The target is a HicB-like antitoxin of toxin-antitoxin system domain-containing protein from Pseudomonadota.

Target sequence: MHLRELLAIPYLLEAEAVEREPGEWLIRLTYPELQGCAAEGAVVEHALRDLERRRIDIIVGLVEQGRLPPIPRQPLATSDPVWTVRDLGLSERVTARLTTSNP

Starting nanobody, numbered sequentially along the chain: QVQLVESGGGMVQPGGSLRLSCAASGFDFHLFFMSWVRRAPGKGPEWVSTIDGYTGSTSYADSVKGRFTISRDNAKNTLYLQMNSLKPEDTALYYCATEEYTYGGSRRHWGQGTQVTVSS

Modelled complex:
Amino acid sequence: MHLRELLAIPYLLEAEAVEREPGEWLIRLTYPELQGCAAEGAVVEHALRDLERRRIDIIVGLVEQGRLPPIPRQPLATSDPVWTVRDLGLSERVTARLTTSNP
Amino acid sequence: QVQLVESGGGMVQPGGSLRLSCAASGFDFHLFFMSWVRRAPGKGPEWVSTIDGYTGSTSYADSVKGRFTISRDNAKNTLYLQMNSLKPEDTALYYCATEEYTYGGSRRHWGQGTQVTVSS
């Protein structure tokens, strides 16, 4: 399975409001099906982008170790991860791996 | 299996310093949020600090900001809490913690804790 397909796996998102100090709320976003994939922040849109950066880096890291991420559902056919990786400002290493037609 | 083992606690005078360690195993340490939580005598758990293992981003309770520093060493799978300018109200049992997330909840992992006592 190619990296492009692995980056198109749809994980179920869970969102939780967290109050660490009185009156100070954070949003915690997680993909429980991909352990370690979580992001927190006061601004939901920033936390969503951080979560997606983390998802991509976890999956890329697993592939670099010769491992597969969990596949709870089939990858989405219409996703193009190259644009997402660039939009999120992820490393040239990740972008290069997607653009070399790796099997 | 997730294991967390705290160490480095002790007795210290007000204004002193201690460095706590938490040895972690059984999970990809660098990917997880890790936290310090403390429990003072007669009180419930109080969040102290969190580090995002992935980004390195840190956060602190207001009561410890400027005095405590959370850090990690991924090569040693070890979490640290540097505690400076200690006060008697910092006396507590200190735990390191991480969470395994599930839908509708989480499974918390923590160790047995290390005692910090600040007294003159």

All structures and binding changes here come from a computational model assessing predicted interfaces, not from measurements.

Our calculations indicate that changing the binder's Thr50 to Tyr, in CDR2, disfavors complex formation. A small hydroxyl side chain becomes a bulky ring, but neither design can be placed reliably on the target, so contacts cannot explain the loss. The starting nanobody remains the incumbent, the best design so far.

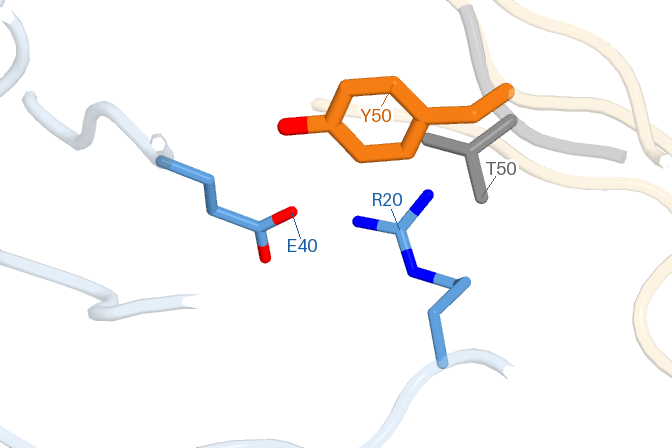
Thr50 to Tyr, with the old side chain in gray, the new one in orange, and target Arg20 and Glu40 in blue. Dashes in these pictures mark polar contacts in a single prediction; the description keeps to bonds found in a majority of the models.

The next mutant carries Phe32 to Leu in CDR1; predicted binding diminishes. Leucine keeps the hydrophobic character but gives up the flat aromatic face. With the binding mode still uncertain, a role for the ring is only a guess. Phe32 stays.

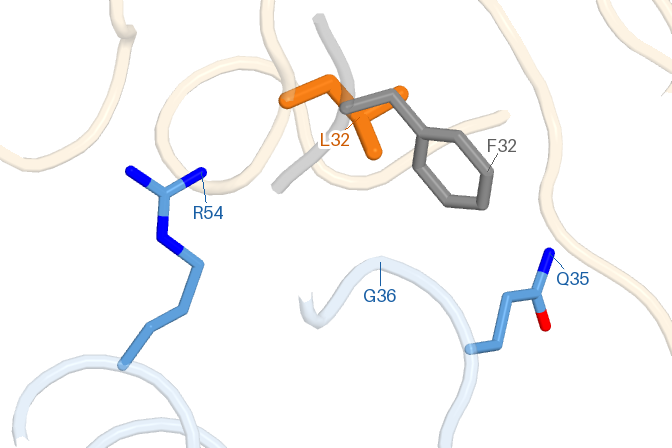
Phe32 to Leu, with target Gln35, Gly36 and Arg54.

Now consider Phe32 to Arg. The prediction is reduced binding. A flexible, positively charged side chain also fails to give a trustworthy pose, and the incumbent is unchanged.

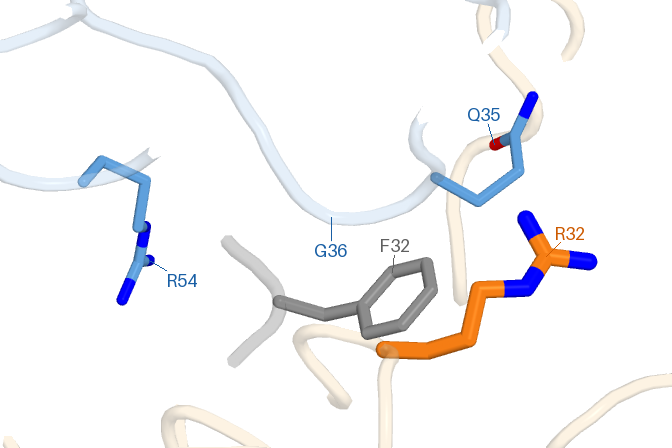
Phe32 to Arg, with target Gln35, Gly36 and Arg54.

Phe29 to Ile with Phe32 to Asn, compared with the incumbent, is predicted to reduce affinity. CDR1 loses both aromatic rings at once, and without a dependable complex neither substitution can be singled out. Both are dropped.

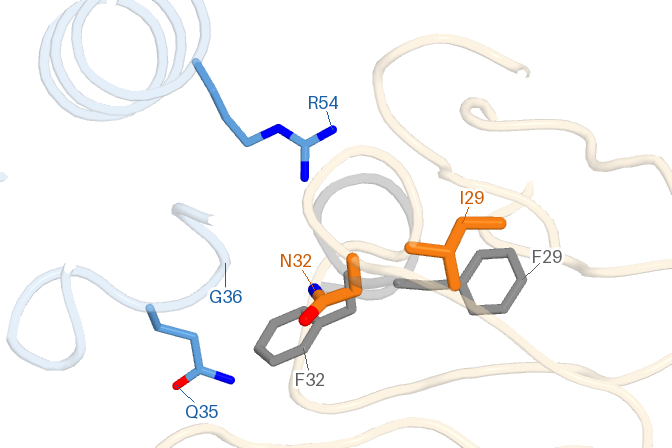
Phe29 to Ile and Phe32 to Asn, with target Gln35, Gly36 and Arg54.

Our calculations indicate that Phe33 to Pro, also in CDR1, disfavors complex formation. Proline removes an aromatic ring and a backbone hydrogen-bond donor while restricting the loop's shape. Any of these could matter, but the pose remains unresolved. Phe33 is retained.

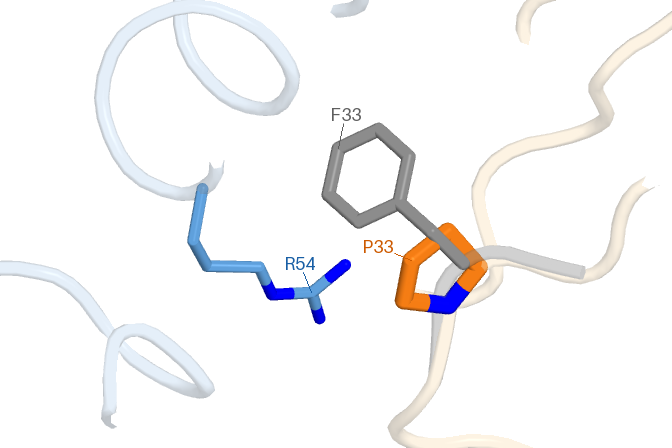
Phe33 to Pro, with the old binder laid onto the new pose and target Arg54 shown.

The next mutant carries Tyr103 to Ile in CDR3; predicted binding improves. The nanobody now has a credible pose, in which Ile103 rests against target loop residues Leu12 and Glu33. A compact, branched hydrocarbon plausibly fits the leucine and the nonpolar stem of the glutamate better than a large phenol ring does. This mutant becomes the incumbent.

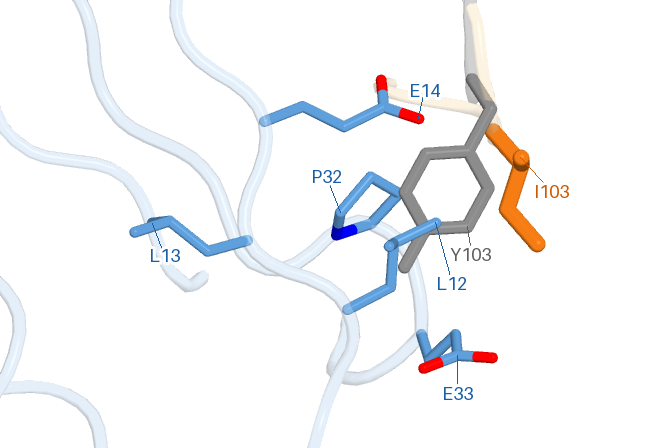
Tyr103 to Ile, with target Leu12, Leu13, Glu14, Pro32 and Glu33.

Take Arg107 to Glu, further along CDR3. The prediction is essentially unchanged binding. Neither side chain makes a lasting contact with the target, which probably explains why reversing the charge matters so little. A hydrogen bond appears elsewhere, between binder Thr50 and target Arg20, but brings no clear benefit. Arg107 stays.

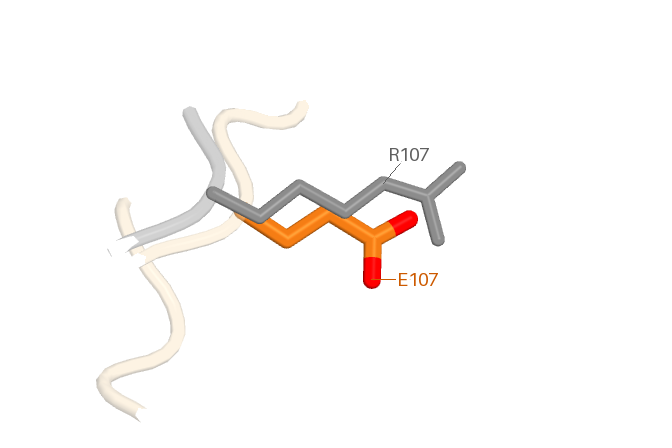
Arg107 to Glu, with no target residue near enough to draw.

Gly104 to Ser in CDR3, compared with the incumbent, is predicted to reduce affinity. The glycine backbone hydrogen-bonds to Glu14 on a target strand, whereas serine holds no consistent contact. Glycine allows close approaches and backbone angles that other residues resist, so even a small side chain may disturb this arrangement. Gly104 is kept.

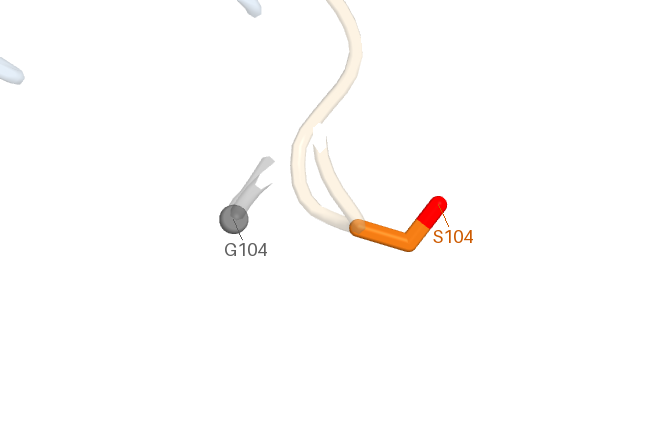
Gly104 to Ser, with the old binder laid onto the new pose and no target residue near enough to draw.

Our calculations indicate that Ile103 to His strongly disfavors complex formation. Isoleucine lies against target Leu12 and Glu33, but with histidine the nanobody no longer has a well-defined placement. A flat, polar ring seems a poor replacement for branched hydrocarbon at this patch. The incumbent keeps Ile103.

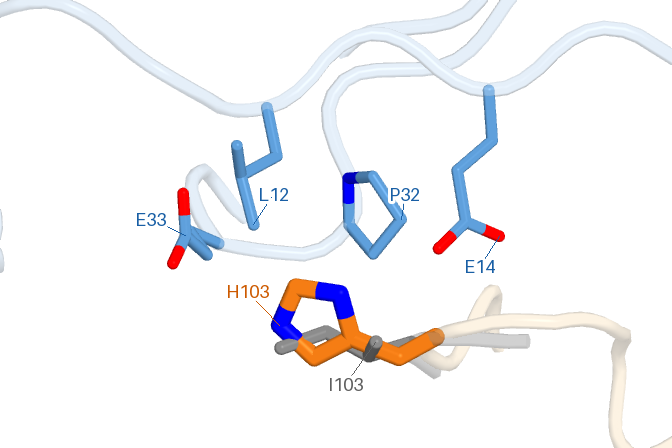
Ile103 to His, with target Leu12, Glu14, Pro32 and Glu33.

The next mutant combines Phe33 to Trp with Ile103 to Met; predicted binding falls sharply. In the incumbent, Phe33 covers the target strand at Ala38, Ala39 and Glu40, while Ile103 meets target Leu12 and Glu33. The mutant cannot be positioned with confidence. Tryptophan may be too large, or methionine too flexible, but their effects cannot be separated. Neither is carried forward.

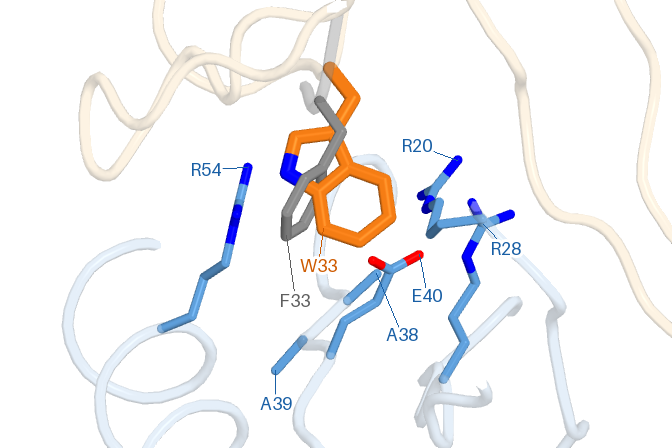
Phe33 to Trp, with target Arg20, Arg28, Ala38, Ala39, Glu40 and Arg54.

Consider Asp28 to Pro in CDR1. The prediction is enhanced binding. Aspartate has no stable partner on the target, whereas the proline ring settles against target Gln35. The gain may come from this added packing, from a stiffer loop, or from removing a negative charge near an acid-rich surface. Pro28 joins Ile103 in the incumbent.

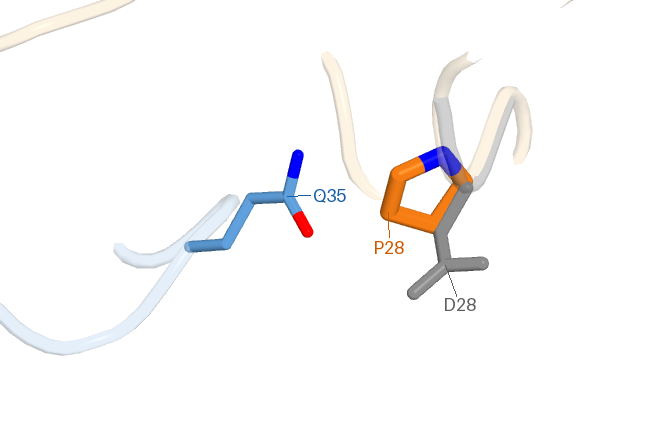
Asp28 to Pro, with target Gln35.

Phe32 to Tyr, compared with the incumbent, is predicted to preserve affinity. Both rings lie against target Gln35 and Gly36, and the new hydroxyl adds a hydrogen bond to that glutamine. Such a bond may only repay the cost of taking both groups away from water. The incumbent is unchanged.

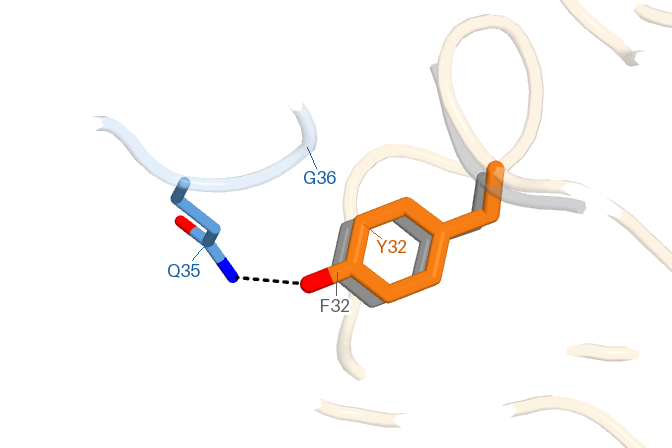
Phe32 to Tyr, with target Gln35 and Gly36.

Our calculations indicate that Glu99 to Asp together with Thr102 to Arg, both in CDR3, favors complex formation. Glu99 only grazes target Arg28, while the shorter Asp99 packs against it and forms a salt bridge. Position 102 just brushes target Glu14 and Pro32, both before and after.

The rest of the loop adjusts too. Binder Tyr101 loses its hydrogen bond to target Arg28 but gains packing against target Gly36, Ile103 reaches target Pro32, and Ser106 gains a backbone hydrogen bond to target Glu16. A better-placed carboxylate is an appealing explanation, although no mutant tests either substitution alone. Both enter the incumbent.

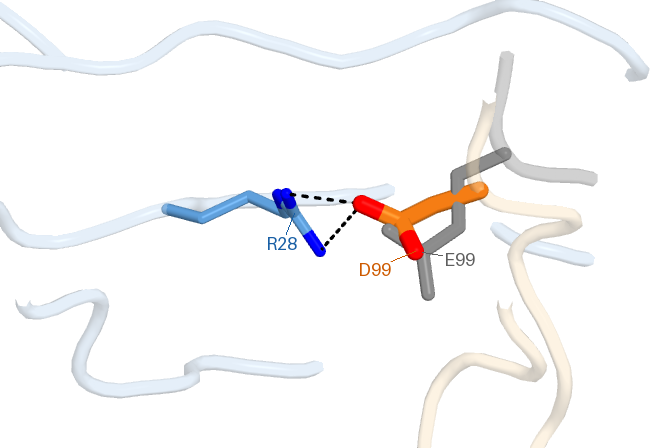
Glu99 to Asp, with target Arg28.

The next mutant pairs Ile103 to Leu with Ser106 to His; predicted binding is greatly diminished. Leucine keeps isoleucine's contacts with target Pro32 and Glu33 and also meets Leu12. Histidine, however, merely skims target Glu16, where serine hydrogen-bonds to both Glu16 and Arg28. Elsewhere, binder Leu31 and Tyr101 lose their packing against target Gly36, as does Asp99 against target Arg28, although Tyr101 regains its bond to that arginine and contacts target Pro32.

A bulky ring may be disrupting a polar network that suits serine, but leucine's different branching could also contribute. Both substitutions are discarded.

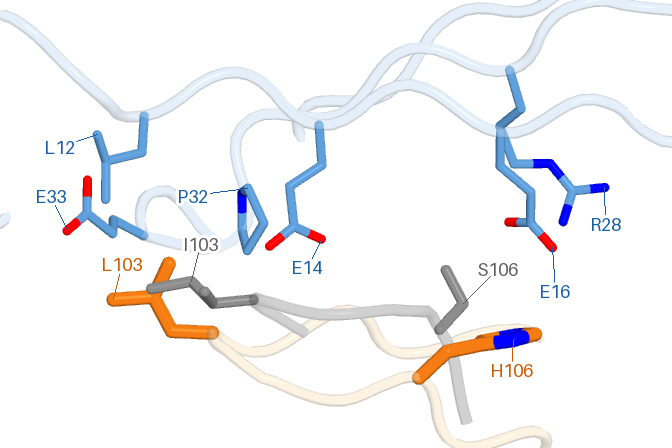
Ile103 to Leu and Ser106 to His, with target Leu12, Glu14, Glu16, Arg28, Pro32 and Glu33.

Now take Phe32 to Tyr with Thr55 to Asn, in CDR1 and CDR2 respectively. The prediction is enhanced binding. Tyr32 preserves the packing against target Gln35 and Gly36, and this time hydrogen-bonds to the Gly36 backbone. Position 55 stays in marginal contact with target Arg54, and binder Phe33 loses its packing against target Ala38.

A backbone partner is less mobile than a glutamine side chain, which could make this hydrogen bond more useful. Yet Tyr32 alone is neutral in an earlier incumbent, so Asn55 or the altered CDR3 may matter as well. Both substitutions are carried forward.

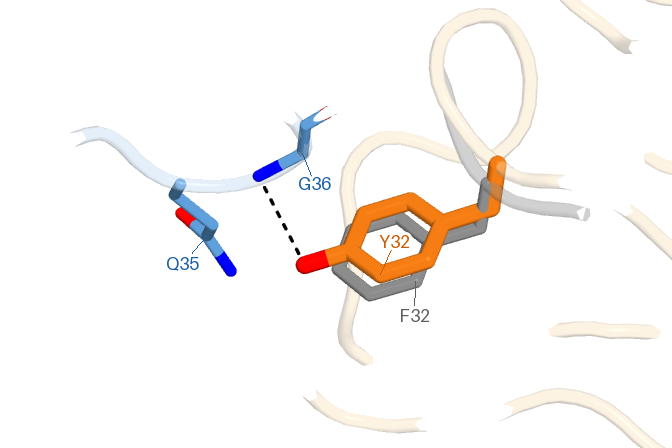
Phe32 to Tyr in the double mutant, with target Gln35 and Gly36.

Phe33 to Tyr with Ile103 to Phe, compared with the incumbent, is predicted to reduce affinity severely. Beforehand, Phe33 rests on target Ala39 and Glu40, and Ile103 on target Leu12, Pro32 and Glu33. Afterward, no reliable binding mode emerges. Both side chains grow, so crowding at either site is plausible. The incumbent stands.

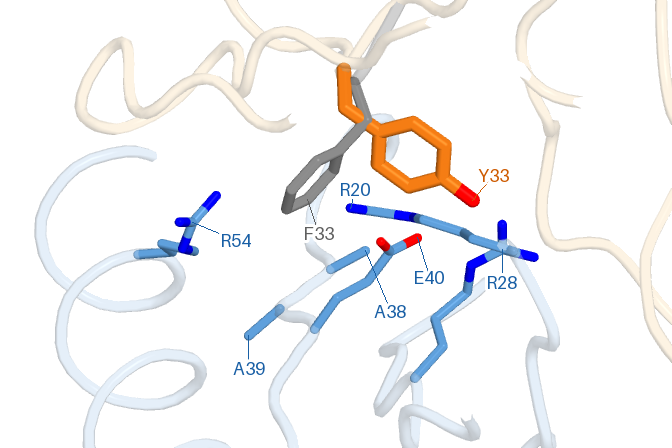
Phe33 to Tyr, with the mutant laid onto the earlier design's pose and target Arg20, Arg28, Ala38, Ala39, Glu40 and Arg54 shown.

The best design overall carries Asp28 to Pro, Phe32 to Tyr, Thr55 to Asn, Glu99 to Asp, Thr102 to Arg and Tyr103 to Ile. It has a confidently modelled interface and is predicted to bind far better than the starting nanobody.

Final sequence: QVQLVESGGGMVQPGGSLRLSCAASGFPFHLYFMSWVRRAPGKGPEWVSTIDGYNGSTSYADSVKGRFTISRDNAKNTLYLQMNSLKPEDTALYYCATDEYRIGGSRRHWGQGTQVTVSS

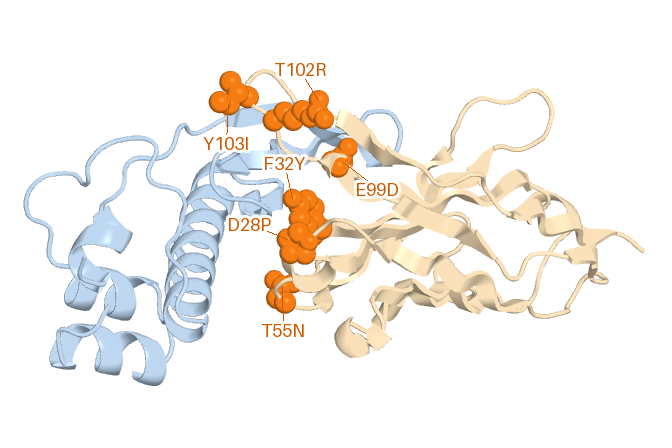
The whole final complex, with the target in pale blue, the binder in pale orange, and side chains that differ from the start as orange spheres.

Against this target, the predictions favor a CDR3 that combines compact hydrophobic packing with close polar contacts. The clearest preference is for isoleucine at binder position 103, against target Leu12, Pro32 and Glu33, followed by glycine at 104 for a backbone bond to target Glu14. Paired substitutions also suggest a short acid at 99 for target Arg28 and a small hydroxyl side chain at 106 for target Glu16. The aromatic Tyr101, never varied, spans target Arg28, Thr30, Gly36 and Ala38.

In CDR1, the predictions favor proline at 28 and an aromatic ring at 32 against the target's Gln35 and Gly36 loop, with phenylalanine at 33 on the adjoining strand. Binder Trp47, Thr50 and Ser59 gather around target Arg20, while binder Asp52 and Tyr54 engage the target helix at Arg54 through a salt bridge and packing, respectively. Of these supporting positions only 50 is tested, and there threonine is preferred to tyrosine.

The predictions argue against histidine or tyrosine at binder position 103, serine at 104, leucine or arginine at 32, and proline at 33, although the results for those CDR1 substitutions rest on uncertain poses. Larger rings at 33, histidine at 106 and other hydrophobic residues at 103 are also suspect, but appear only in double mutants.